Student: The site on this universal stress protein mixes a strand edge, hydrophobic side chains and charges of both signs. How does a minibinder meet all three?

Target: MYKHIMICTDGSELADKGVEHGLALAGQLGAKVTVLSVTEPLEPHVIQAAIHAGVDDPVIRYDQQIDEEMQRRFATITERAASYGVPLELVHEIDDFPAETIVRSARLKDCDLIVMSSHGRRGVQRLLLGSQTAEVVTHSQIPVLIVR

Starting binder: MTKRALALDEEGRLYFIRIEENGTTRIYRLSRDPIEIDGRNLIPLYLTDDTITFRDVDTGEFVVIKLEKVAENLRKKKKSVKWDGYIAFWLNN

Co-folded model of the target and the binder:
Amino acid sequence: MYKHIMICTDGSELADKGVEHGLALAGQLGAKVTVLSVTEPLEPHVIQAAIHAGVDDPVIRYDQQIDEEMQRRFATITERAASYGVPLELVHEIDDFPAETIVRSARLKDCDLIVMSSHGRRGVQRLLLGSQTAEVVTHSQIPVLIVR
Amino acid sequence: MTKRALALDEEGRLYFIRIEENGTTRIYRLSRDPIEIDGRNLIPLYLTDDTITFRDVDTGEFVVIKLEKVAENLRKKKKSVKWDGYIAFWLNN
């Protein structure tokens, strides 16, 4: 039986189905949930080009935009979790390596299940799994529930 | 009130952690290898909100620093408080 479920989402519509399924499952099991979103930082060369072009604080501007998006995403998930009676923790990680981050975070939090969608924002639908999901499945030491 | 920390994972990678007033945790991975600081070396690039930046590695310049002087050189190689699987160096507000 699962007690601590990590639900990974990139905010895509398919990921929303994964969130819904994961929350419903957690509600039935009386499990707590950590929702994880991983975003990428600006690449150093983009930052340097912006500074060279005279843009003030390009990292700050980018971070603010991403923070606002995360706030909206997490607010929606919080409302959904409340309807299932699920205790919720919200985590946003900024990292170039999403799959590694997912696996590491699940381990550090002692999660016993990872829930994620088969594809992300850039998924190629003719493949059975998106690249990040496939990598999580390959490297995870705990069960992974893939929602299609 | 937001709480903030620099942190290391079990492999010594450097992170910045911010716990928002609404309870959301944000974790930024900083490490792209070296660090050091007083003896220089440096690297990670960016983060803001009370700084970091870096680069140097024998004066490719930039630098900047703060975050309580990179948590006072990570408490002079001492461990601080474990938090959620990390070794955290909480910052003053």

Tutor: It begins by pairing its third strand with that edge, backbone to backbone. All structures and binding outcomes here are computed predictions, not laboratory measurements. Each step swaps binder residues in the template, the best design so far.

Student: What does E20D+T25Q do?

Tutor: It scores above the start and becomes the template. Q25 keeps threonine's backbone hydrogen bonds to target L90 and H92, adds hydrogen bonds to E89 and K109, and packs against E89 and V91. An amide both donates and accepts, which plausibly suits those opposite charges. Position 20 makes no lasting contact, though its share cannot be separated.

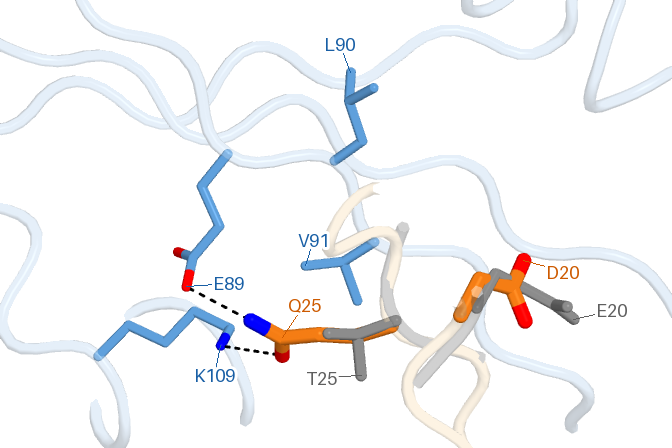
T25Q and E20D with target E89, L90, V91 and K109; old side chains are gray, new ones orange and target residues blue. Each close-up shows one of several predicted models, with close polar atoms joined by dashes; the text follows the consensus of the predictions, so the two can differ.

Student: And Y28F+Y46R?

Tutor: That is a poorer predicted binder. F28 still rests on target I94, but R46 loses tyrosine's contact with target I47, and binder L45 leaves target P44. A charge may suit this hydrophobic patch badly.

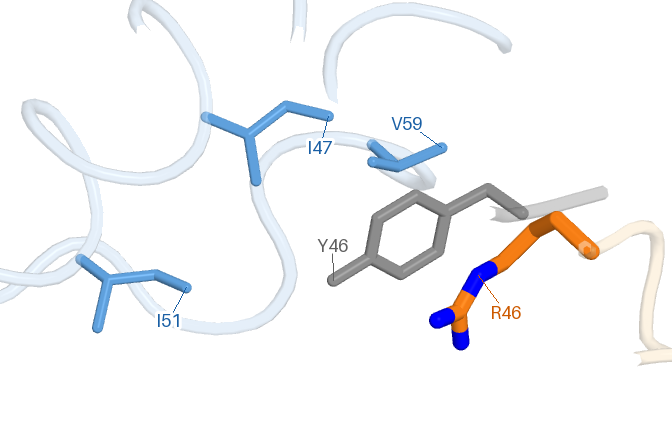
Y46R with target I47, I51 and V59.

Student: What about Y28Q+K79P?

Tutor: The pair scores above the template and replaces it. Q28 packs on target I94 as tyrosine did, and position 79 stays off the interface. Binder R26 gains a salt bridge to target D63 while losing packing on D67, so the benefit may be indirect.

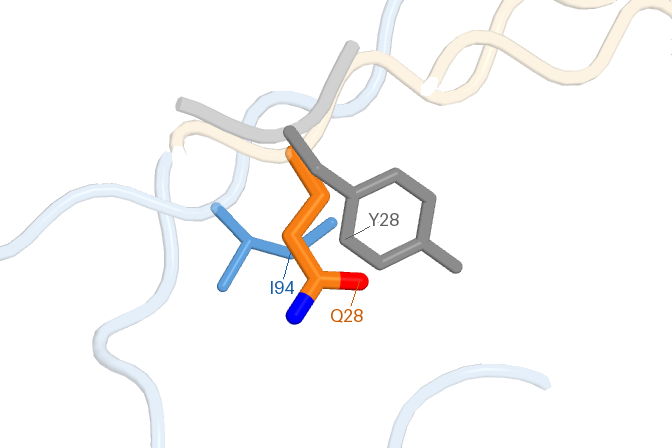
Y28Q with target I94.

Student: Q25M+I27H?

Tutor: This scores below the template. H27 adds a hydrogen bond to target E93, but M25 loses those to E89 and K109. The strands stay paired, so the missing amide is a likely cost.

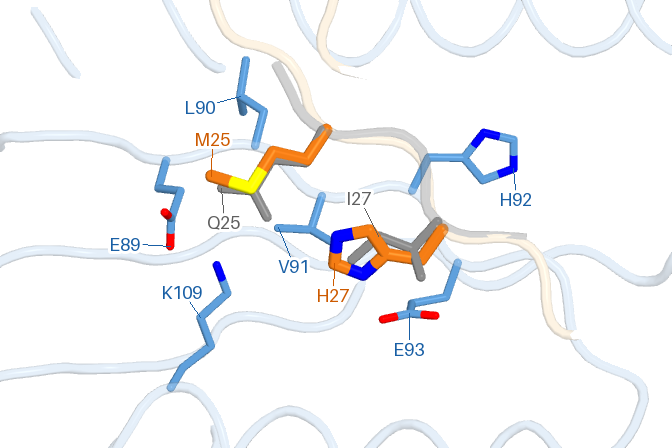
Q25M and I27H with target E89, H92, E93 and K109.

Student: How does I27M+Q28L fare?

Tutor: It gives a poorer predicted binder, although both positions keep their contacts with target E93 and I94. Binder R29 gains packing on target F97, while binder E11 nears the like-charged target E100. The contacts offer no clear explanation.

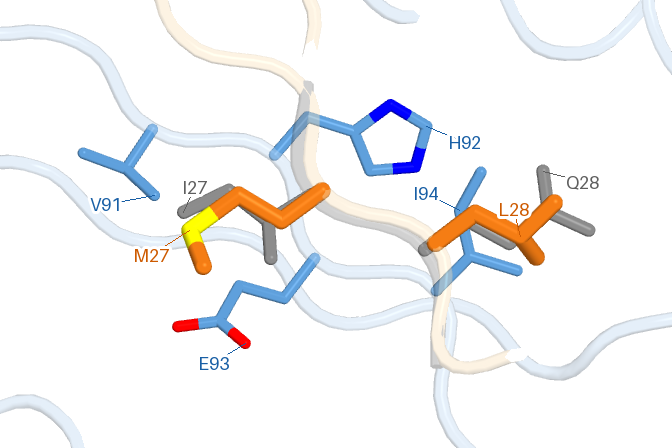
I27M and Q28L with target V91, H92, E93 and I94.

Student: Take E10Q+F62S.

Tutor: It scores level, so the template stays. Q10 loses the salt bridge to target R107, and S62 loses a faint contact with target Q48. Neither seems essential.

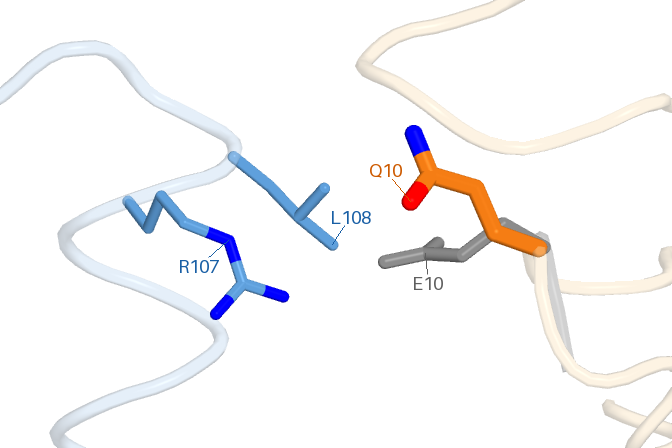
E10Q with target R107 and L108.

Student: D9E+R26M?

Tutor: The variant scores below the template. M26 packs against target H92 and I94, but cannot replace arginine's salt bridges to D63 and D67. That probably matters more than position 9 losing its light touch on target R104.

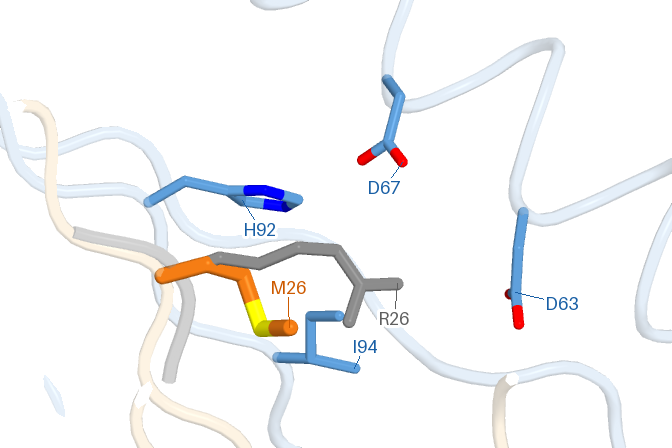
R26M with target D63, D67, H92 and I94.

Student: What happens with Q25E+F62L?

Tutor: It scores about the same and is not kept. E25 forms a salt bridge with target K109 but sits near the negative E89, so attraction and repulsion may cancel. L62 makes no lasting contact.

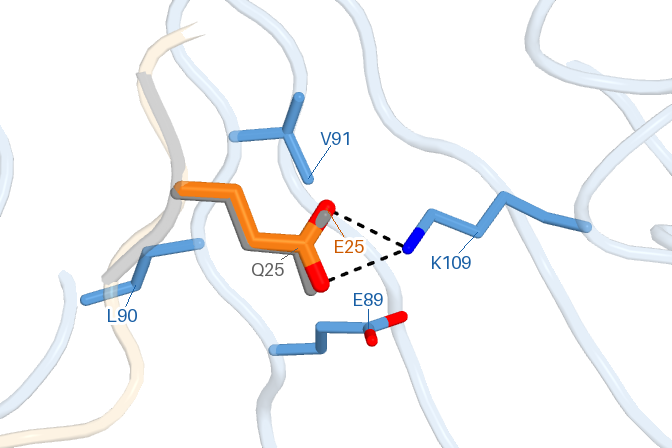
Q25E with target E89, L90, V91 and K109.

Student: And D9Q+Q25K?

Tutor: That is a far poorer predicted binder. K25 bridges to target E89 but approaches the positive K109, while Q9 packs on target L108. The binder shifts, separating its R29 from target E100 and its Y46 from target I47. Either swap could be responsible.

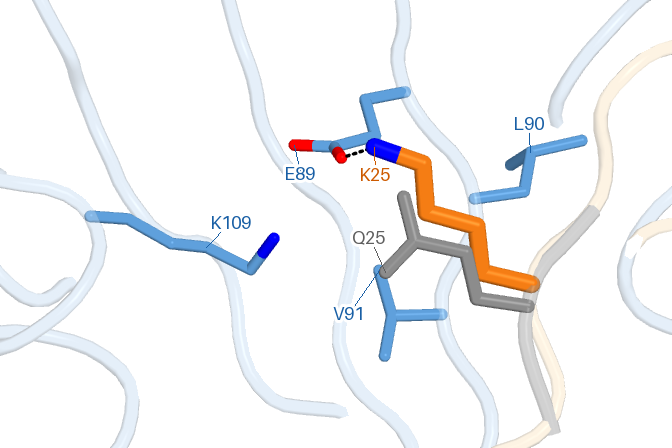
Q25K with target E89, L90, V91 and K109.

Student: T24I+I87D?

Tutor: We get a better predicted binder and a new template. I24 meets target F74 and L90, as threonine did, but a wholly hydrophobic side chain plausibly fits them better. Position 87 has no steady target contact, yet could contribute indirectly.

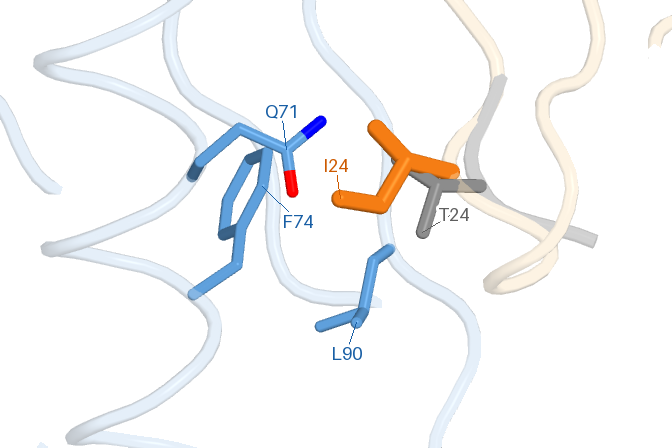
T24I with target Q71, F74 and L90.

Student: How about R18V+R26E?

Tutor: It scores far below the template, and the model cannot place the binder confidently. In the template, both arginines pair with target D67, and R26 also with D63. Removing one positive charge and reversing the other probably turns attraction into repulsion.

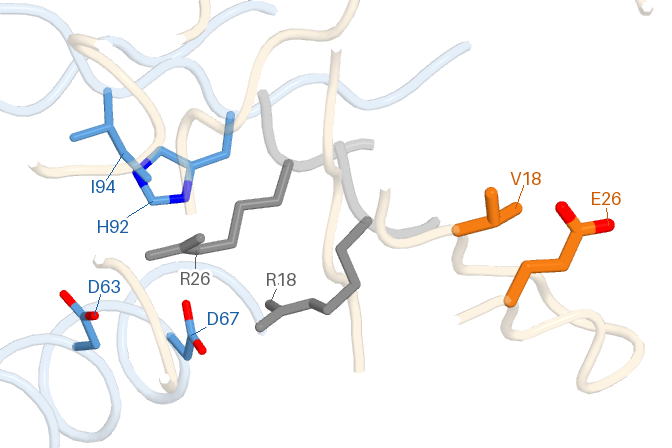
R26E and R18V, laid onto the earlier design's pose, with target D63, D67, H92 and I94.

Student: I24R+Q25L?

Tutor: This makes a poorer predicted binder. R24 still lies against target F74 and L90, but brings a charge to them. L25 loses the hydrogen bonds to target E89 and K109, and binder D84 stops packing on K109. Both swaps may cost something.

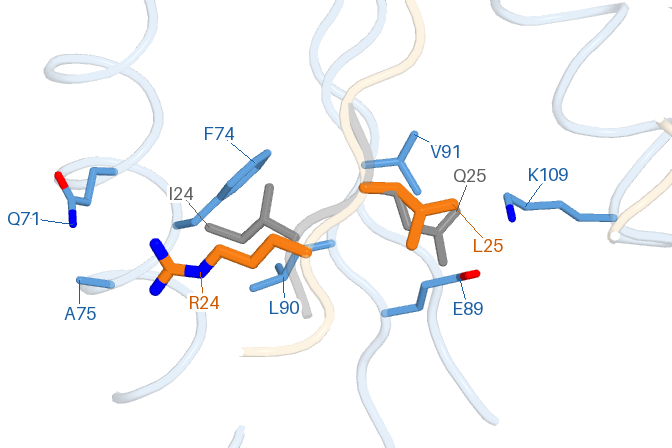
Q25L and I24R with target F74, E89, L90 and K109.

Student: What of R32M+D84Y?

Tutor: The two designs score alike, so the template stands. M32 loses contact with target F97. Y84 gives up the salt bridge to target K109, but replaces repulsion from E89 with a hydrogen bond, perhaps an even trade.

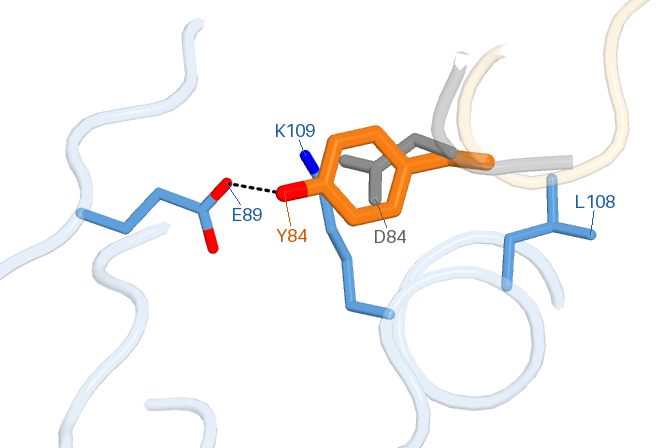
D84Y with target E89, L108 and K109.

Student: N22F+I27A?

Tutor: It scores below the template. F22 gains packing on target Q71, while A27 keeps its backbone bonds but no longer covers target E93. Binder R26 also loses target D63 and I94. Alanine may leave the strand less well supported.

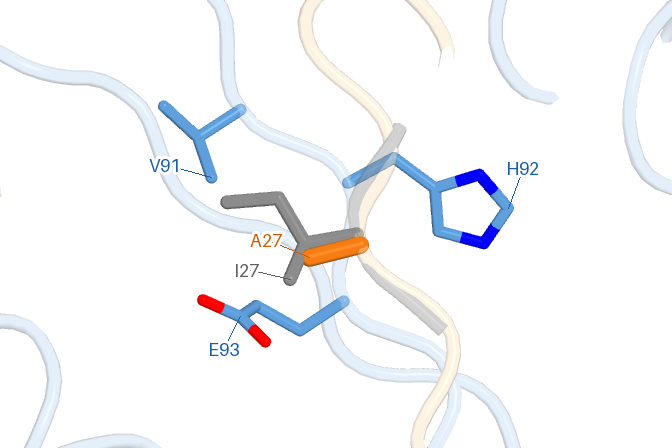
I27A with target V91, H92 and E93.

Student: And D9E+R29A?

Tutor: The result is a far poorer predicted binder, with no reliable placement on the target. The template's R29 packs and forms a salt bridge with target D95, whereas D9 only grazes R104. D9E appeared earlier without upsetting placement, which points toward the lost arginine without proving it.

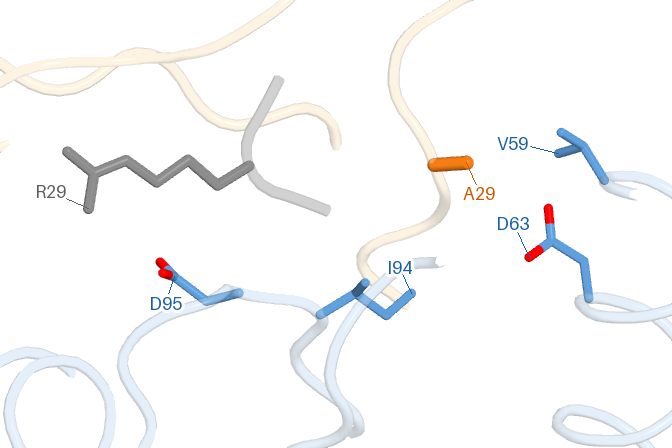
R29A, laid onto the earlier design's pose, with target V59, D63, I94 and D95.

Student: What does I43T+L47V do?

Tutor: It scores about even and is left behind. Neither position steadily touches the target. Binder L45 gains target Q48, while binder R26 and T48 lose target D63 and I60, so those two contacts may be dispensable.

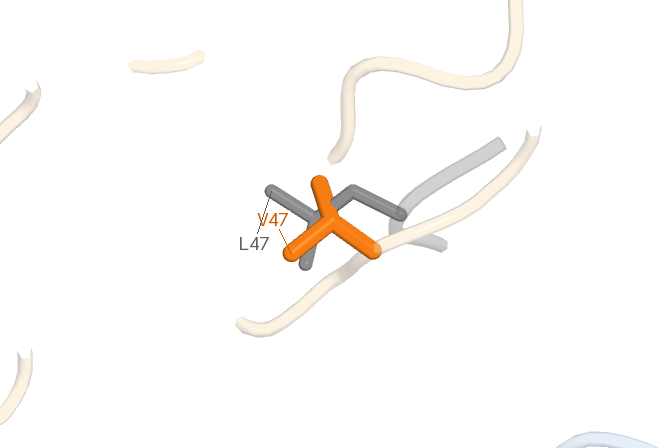
L47V, with no target residue close enough to draw.

Student: Y15F+Y46L?

Tutor: This pair scores level, leaving the template unchanged. F15 packs on target R104 without needing the hydroxyl. L46 trades target P44 for I51 and V59 while keeping I47, suggesting that this patch accepts different hydrophobic shapes.

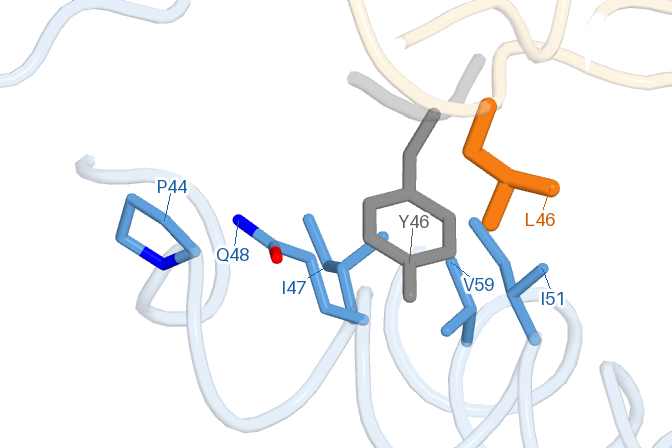
Y46L with target P44, I47, Q48, I51 and V59.

Student: Which design comes out best?

Tutor: The one carrying E20D+T25Q, Y28Q+K79P and T24I+I87D. It is a far better predicted binder than the start, with a confidently modelled interface.

Final binder: MTKRALALDEEGRLYFIRIDENGIQRIQRLSRDPIEIDGRNLIPLYLTDDTITFRDVDTGEFVVIKLEKVAENLRKKKPSVKWDGYDAFWLNN

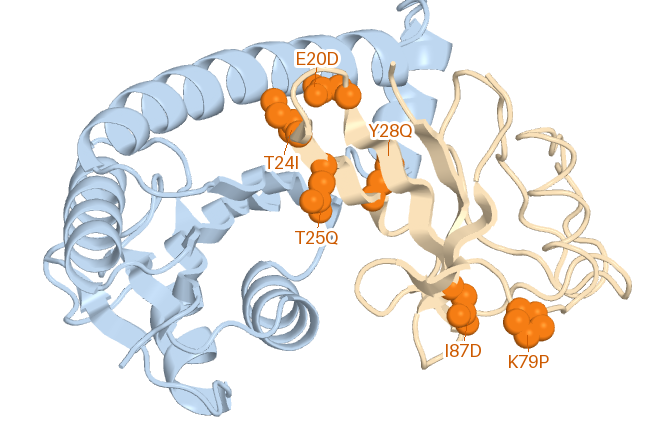
The final complex, target pale blue and binder pale orange, with side chains that differ from the start as orange spheres.

Student: So what does this target want?

Tutor: Since swaps came in pairs, individual roles are inferences. The predictions favor a strand whose positions 25, 27 and 29 pair with the backbone of target L90, H92 and I94. Along it, they favor isoleucine at 24 against target F74 and L90, glutamine at 25 between E89 and K109, isoleucine at 27 over E93, and glutamine at 28 on I94. Arginines at binder 18, 26 and 29 meet target D63, D67 and D95, and tyrosine or leucine at 46 covers target I47.

The predictions argue against removing or reversing those arginines' charges, putting arginine on the hydrophobic patches at 24 or 46, shrinking 27, and placing lysine or a hydrophobic side chain at 25.